The starting design is a 92-residue minibinder that rests its first and third helices against a bacterial catechol 2,3-dioxygenase.

Target sequence: MDLKLHHVNYSTKNVKALSDFYKSLFNLTPAHAGAHTQIVSQGYDGQVEFLTDGTTEFHIAPQDLGVAFRTKQSLNPLDRGHIAFRTDDIEAFKTMLNEKGIQFADYGVWAVGGWYQIFLQDPDGTIIEVHQVDYKEAG

Starting design: SKEKLKKLLKKVFKEEKEIIKNFLKQKFGVDFDDKQMDKVIKILMKKLGKKLKKKGIDVNSPKAIKKIDKELEKLFVDMDEEEFEEIKKEVQ

The binder's Ile19, Phe23, Leu72, Glu73 and Phe76 gather around Phe69, on a target helix, while its Val77 touches the target's Leu65. Its Glu16 and Asp69 form salt bridges with target Lys72, and Glu73 forms one with target Arg70. Binder Asn22 and Gln26 hydrogen-bond to the backbone of a target loop, at Ser74 and Asn76.

None of these binders has been made or tested, and all structures and binding effects are computed. Each mutant is compared with the reference, the best design up to that point.

## Mutant 1: V77F

Against the target, V77F makes for a much worse predicted binder. Val77, on the binder's third helix, packs against the target's Leu65, but with phenylalanine there the complex cannot be modelled with confidence. The ring may be too bulky for the space.

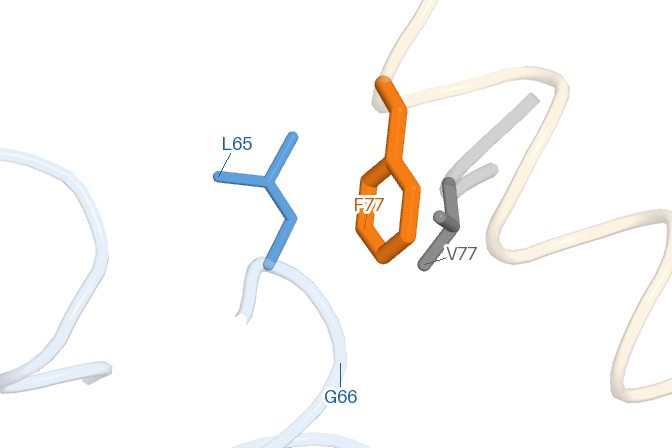
V77F beside target Leu65 and Gly66, with the old side chain in gray, the new one in orange and target residues in blue. Each close-up shows one of several predicted models, with close polar atoms joined by dashes; the text goes by what most predictions agree on, which may be fewer bonds.

## Mutant 2: F76L

Owing to F76L, the modelled complex weakens sharply. The binder's Phe76, also on the third helix, lies against target Phe69, and the leucine mutant finds no reliable placement. Leucine is still hydrophobic, so the trouble probably lies in its shorter reach or forked shape.

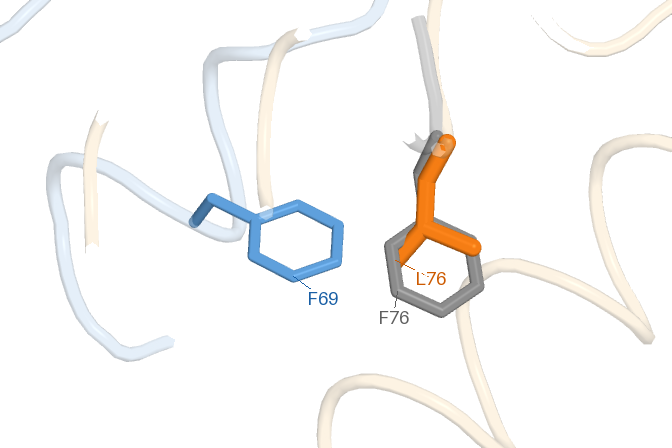
F76L beside target Phe69.

## Mutant 3: I19V

With I19V, the predicted hold on the target is looser. Ile19, on the binder's first helix, spans the target's Ala68, Phe69, Lys72 and Gln73. Valine, a carbon shorter, keeps Ala68 and Phe69 but loses the others, suggesting that isoleucine's full length is useful.

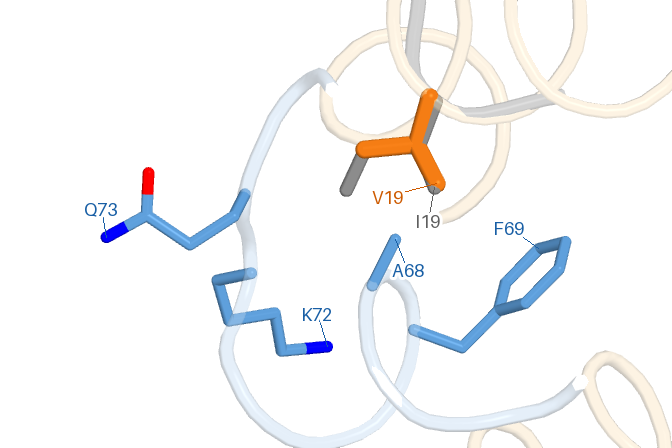
I19V among target Ala68, Phe69, Lys72 and Gln73.

## Mutant 4: V77L

V77L is predicted to make a far poorer binder. Valine's packing on target Leu65 gives way to a complex with no dependable arrangement. Leucine is only a carbon larger, but it branches farther from the backbone and may put bulk where there is little room.

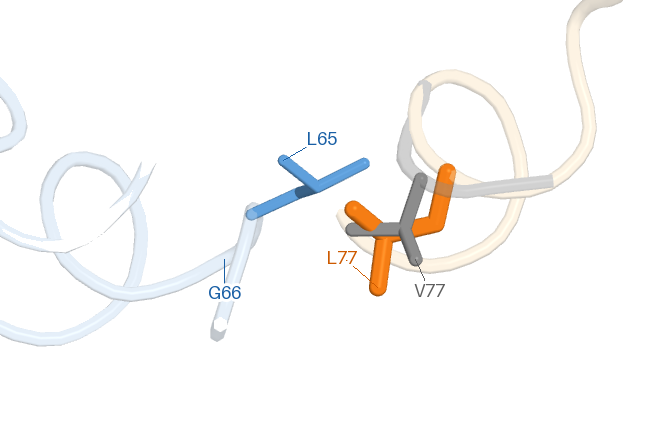
V77L beside target Leu65 and Gly66.

## Mutant 5: V77I

As a result of V77I, the computed complex weakens. Isoleucine keeps valine's branching near the backbone and still packs on target Leu65. Elsewhere, binder Lys25 gains a hydrogen bond to target Gln121, and binder Gln26 packs on target Asn76. These contacts do not explain the decline, though the added carbon may fit poorly.

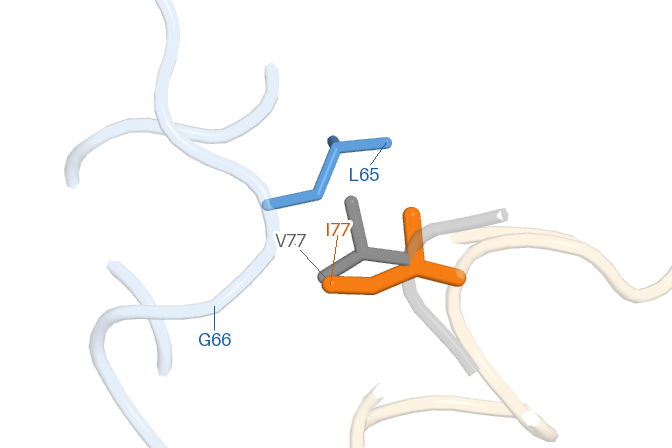
V77I beside target Leu65 and Gly66.

## Mutant 6: F23Y

The edit F23Y loosens the binder's expected grip. Phe23, on the first helix, touches the target's Leu65 and Phe69, whereas tyrosine keeps only Phe69. Binder Ile19 also slips off target Ala68 and Gln73, although Gln26 gains packing on target Asn76. A polar hydroxyl seems to disturb this hydrophobic cluster.

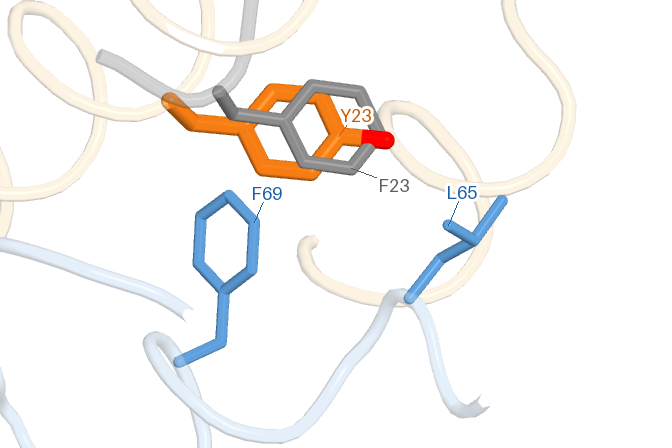
F23Y beside target Leu65 and Phe69.

## Mutant 7: E16N

Against the target, E16N makes for a better predicted binder. Glu16, on the first helix, packs on target Lys72 and forms a salt bridge with it. The shorter, neutral asparagine makes a hydrogen bond instead, and binder Ile20 now reaches target Phe69. The salt bridge may be dispensable because binder Asp69 already pairs with that lysine. E16N is carried forward in the new reference.

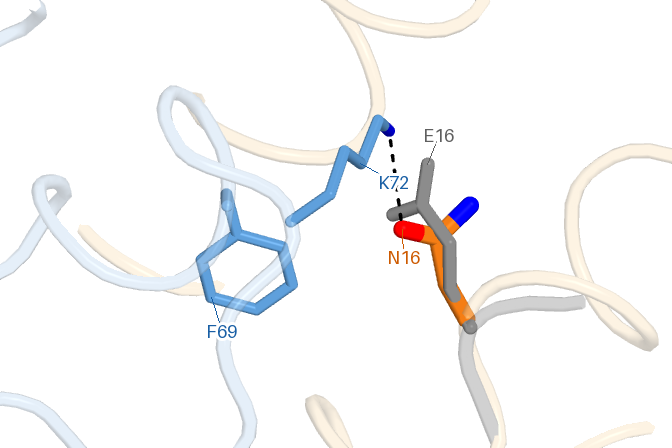
E16N near target Phe69 and Lys72.

## Mutant 8: F76M

With F76M, the modelled complex holds about as well as before. Methionine packs on target Phe69, as the binder's phenylalanine does, so an aromatic ring appears unnecessary. A long, flexible chain may reach the surface in a way that leucine cannot. The reference keeps Phe76.

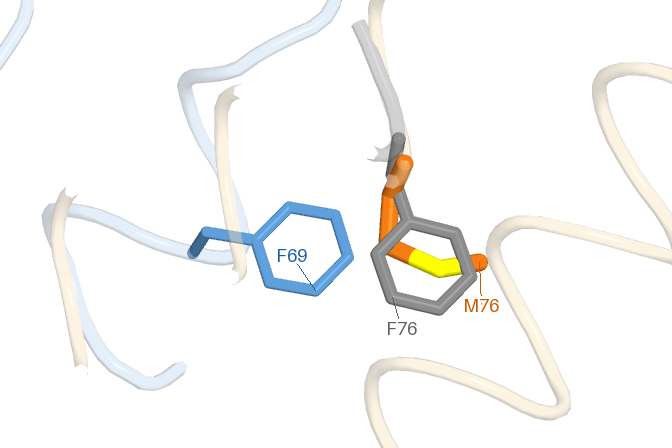
F76M beside target Phe69.

## Mutant 9: I19K

The effect of I19K on the predicted hold is a severe loosening. Isoleucine's packing across target Ala68, Phe69, Lys72 and Gln73 is replaced by no trustworthy binding mode. Lysine would bring a charge into a hydrophobic patch and near the positive Lys72, and either could be costly.

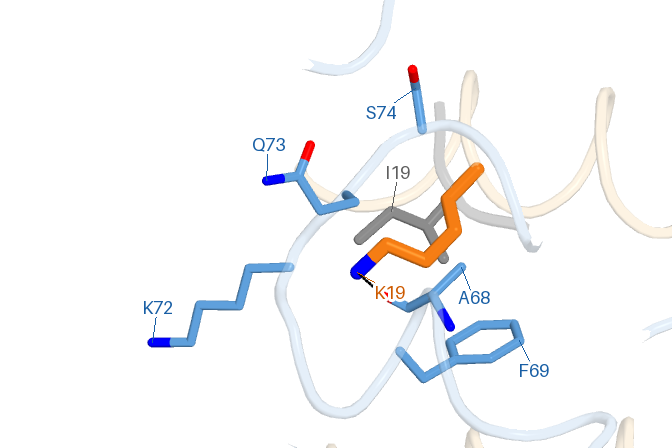
I19K among target Ala68, Phe69, Lys72, Gln73 and Ser74.

## Mutant 10: V77I

V77I, now made alongside E16N, again gives a worse predicted binder. Isoleucine touches target Gly66 as well as Leu65, but binder Ile20 loses its contact with target Phe69. Extra bulk on the third helix may shift the binder at the expense of packing on the first.

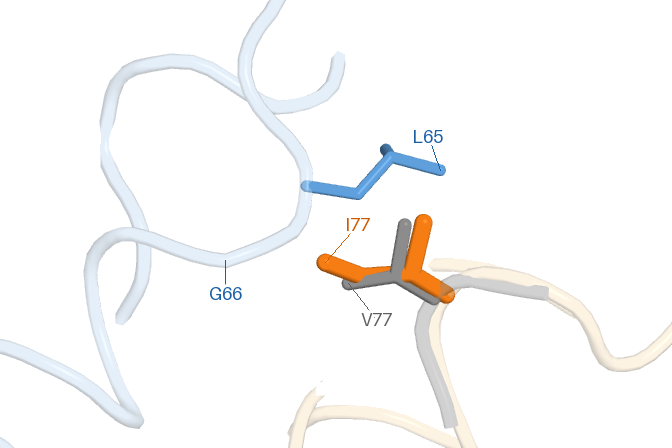
V77I beside target Leu65 and Gly66.

## Mutant 11: V77K

Owing to V77K, the complex is expected to weaken. Lysine retains valine's contact with target Leu65 and adds Gly66, but brings its positive charge close to target Arg70. Repulsion plausibly contributes, although the uncharged replacements suggest that size is also a problem. The reference keeps Val77.

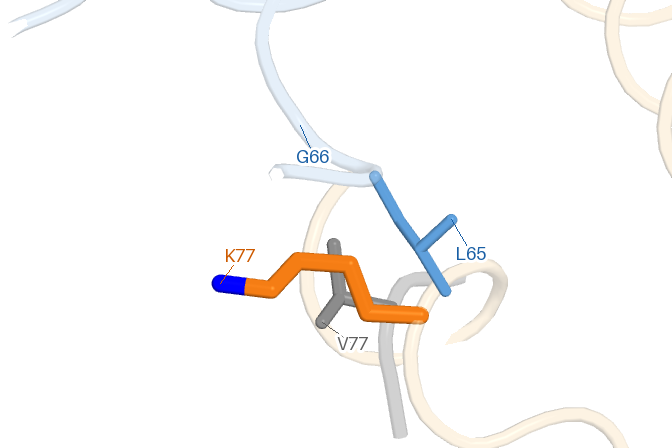
V77K beside target Leu65 and Gly66.

## Mutant 12: L72I

Under L72I, the computed hold is looser. The binder's Leu72, on the third helix, packs on target Phe69, and so does isoleucine, leaving the loss unexplained by contacts. Branching next to the backbone generally suits a helix less well, which is one possible cause.

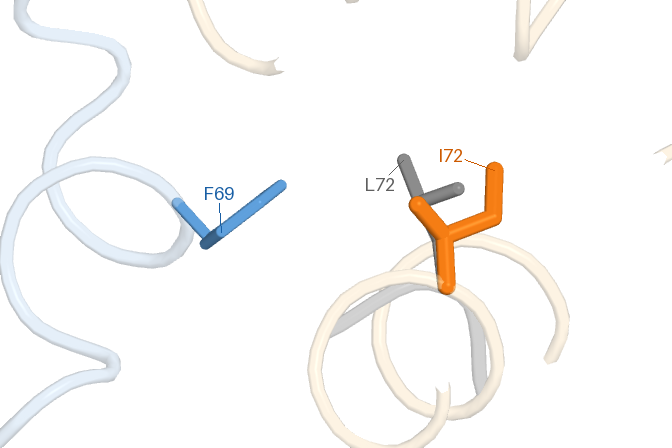
L72I beside target Phe69.

## Mutant 13: K25R

K25R makes for a better binder in the prediction. Lys25, on the first helix, only grazes Gln121 on a target strand. Arginine hydrogen-bonds to Gln121 and to the backbone of target Pro123 in the adjoining loop. Its broad guanidinium group offers several donors, which probably lets it bridge these partners. K25R joins E16N in the reference.

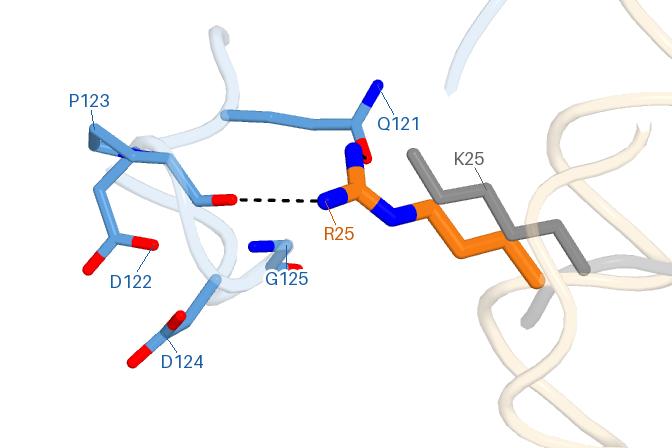
K25R near the target segment from Gln121 to Gly125.

## Mutant 14: R25Y

Because of R25Y, the modelled complex weakens. Tyrosine packs on target Gln121 and Gly125 but gives up arginine's hydrogen bonds to Gln121 and Pro123. Binder Asn22 also loses a hydrogen bond it makes to Gln121 in the reference. This edge of the site appears to reward polar bonding more than ring packing.

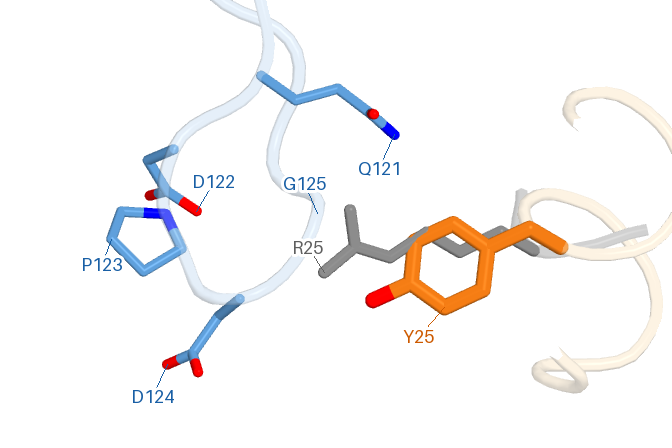
R25Y near the target segment from Gln121 to Gly125.

## Mutant 15: K27R

With K27R, the predicted hold is tighter. Lys27, on the first helix, merely brushes the target's Leu65 and Asp79. Arginine packs on Leu65, forms a salt bridge with Asp79 and hydrogen-bonds through its backbone to target Arg80, as binder Gln26 now does too. These gains apparently outweigh the nearness of Arg80's like charge. K27R is added to the reference.

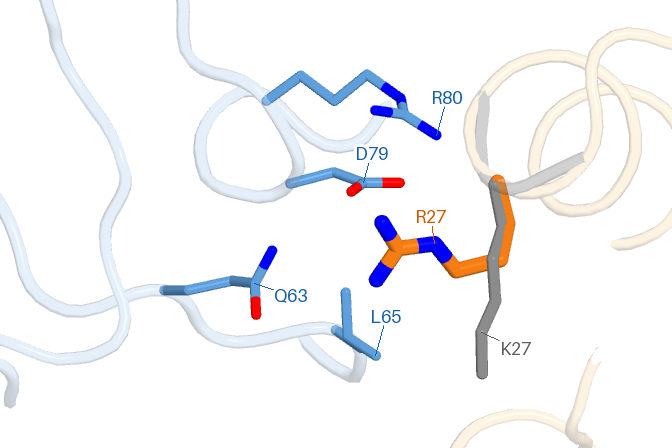
K27R among target Gln63, Leu65, Asp79 and Arg80.

## Mutant 16: Q26Y

Against the target, Q26Y makes for a far worse predicted binder. Gln26, on the first helix, hydrogen-bonds to the backbone of target Asn76, bonds through its own backbone to Arg80 and packs on Ile127. Tyrosine packs on Asp79, Arg80 and Ile127 but makes neither hydrogen bond. Binder Asn22 also loses its contacts with target Leu75 and Gln121, and Arg25 its bond to Pro123. The ring seems to unseat a whole polar network.

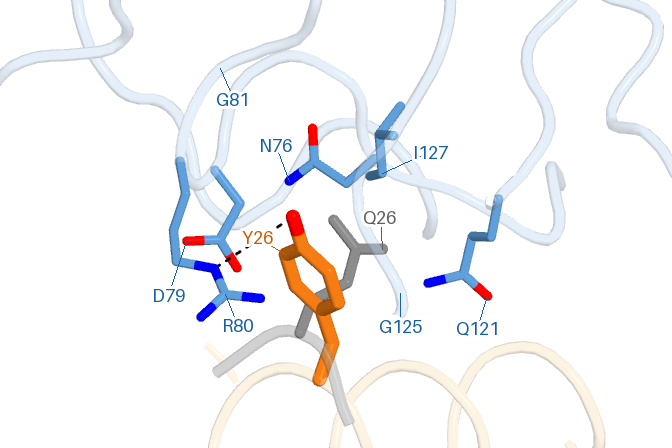
Q26Y among target Asn76, Asp79, Arg80, Gln121 and Ile127.

## What the target asks of a binder

The best design overall carries E16N, K25R and K27R. It is predicted to bind far better than the starting design, with a confidently modelled interface.

Final design: SKEKLKKLLKKVFKENKEIIKNFLRQRFGVDFDDKQMDKVIKILMKKLGKKLKKKGIDVNSPKAIKKIDKELEKLFVDMDEEEFEEIKKEVQ

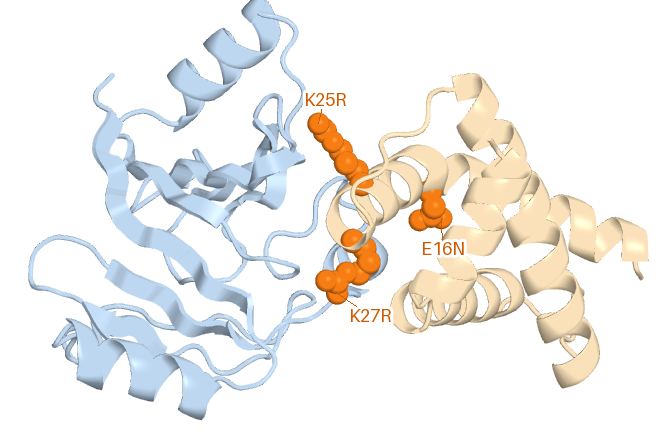
The whole final complex, with the target in pale blue, the binder in pale orange and the side chains that differ from the start as orange spheres.

The predictions favor a closely fitted hydrophobic center around the target's Phe69 and Leu65. On the binder, that means isoleucine at 19, phenylalanine at 23, leucine at 72, phenylalanine or methionine at 76, and the small valine at 77, with Ile20 also touching Phe69. Even conservative edits here mostly lower the predicted binding.

Around that center, the predictions favor polar side chains matched to particular partners. Binder Asn16 and Asp69 engage target Lys72, and binder Glu73 pairs with target Arg70. Binder Asn22 and Gln26 bond to the target's loop backbone, while arginines at binder positions 25 and 27 extend the interface to the target's Gln121, Pro123 and Asp79. Ile20, Asn22, Asp69 and Glu73 are never varied, so their roles rest on modelled contacts alone.

The changes to avoid in the binder, by these predictions, are a larger side chain at 77, a shorter or positively charged one at 19, a hydroxyl on the ring at 23, isoleucine at 72, leucine at 76, and tyrosine in place of the hydrogen-bonding residues at 25 and 26.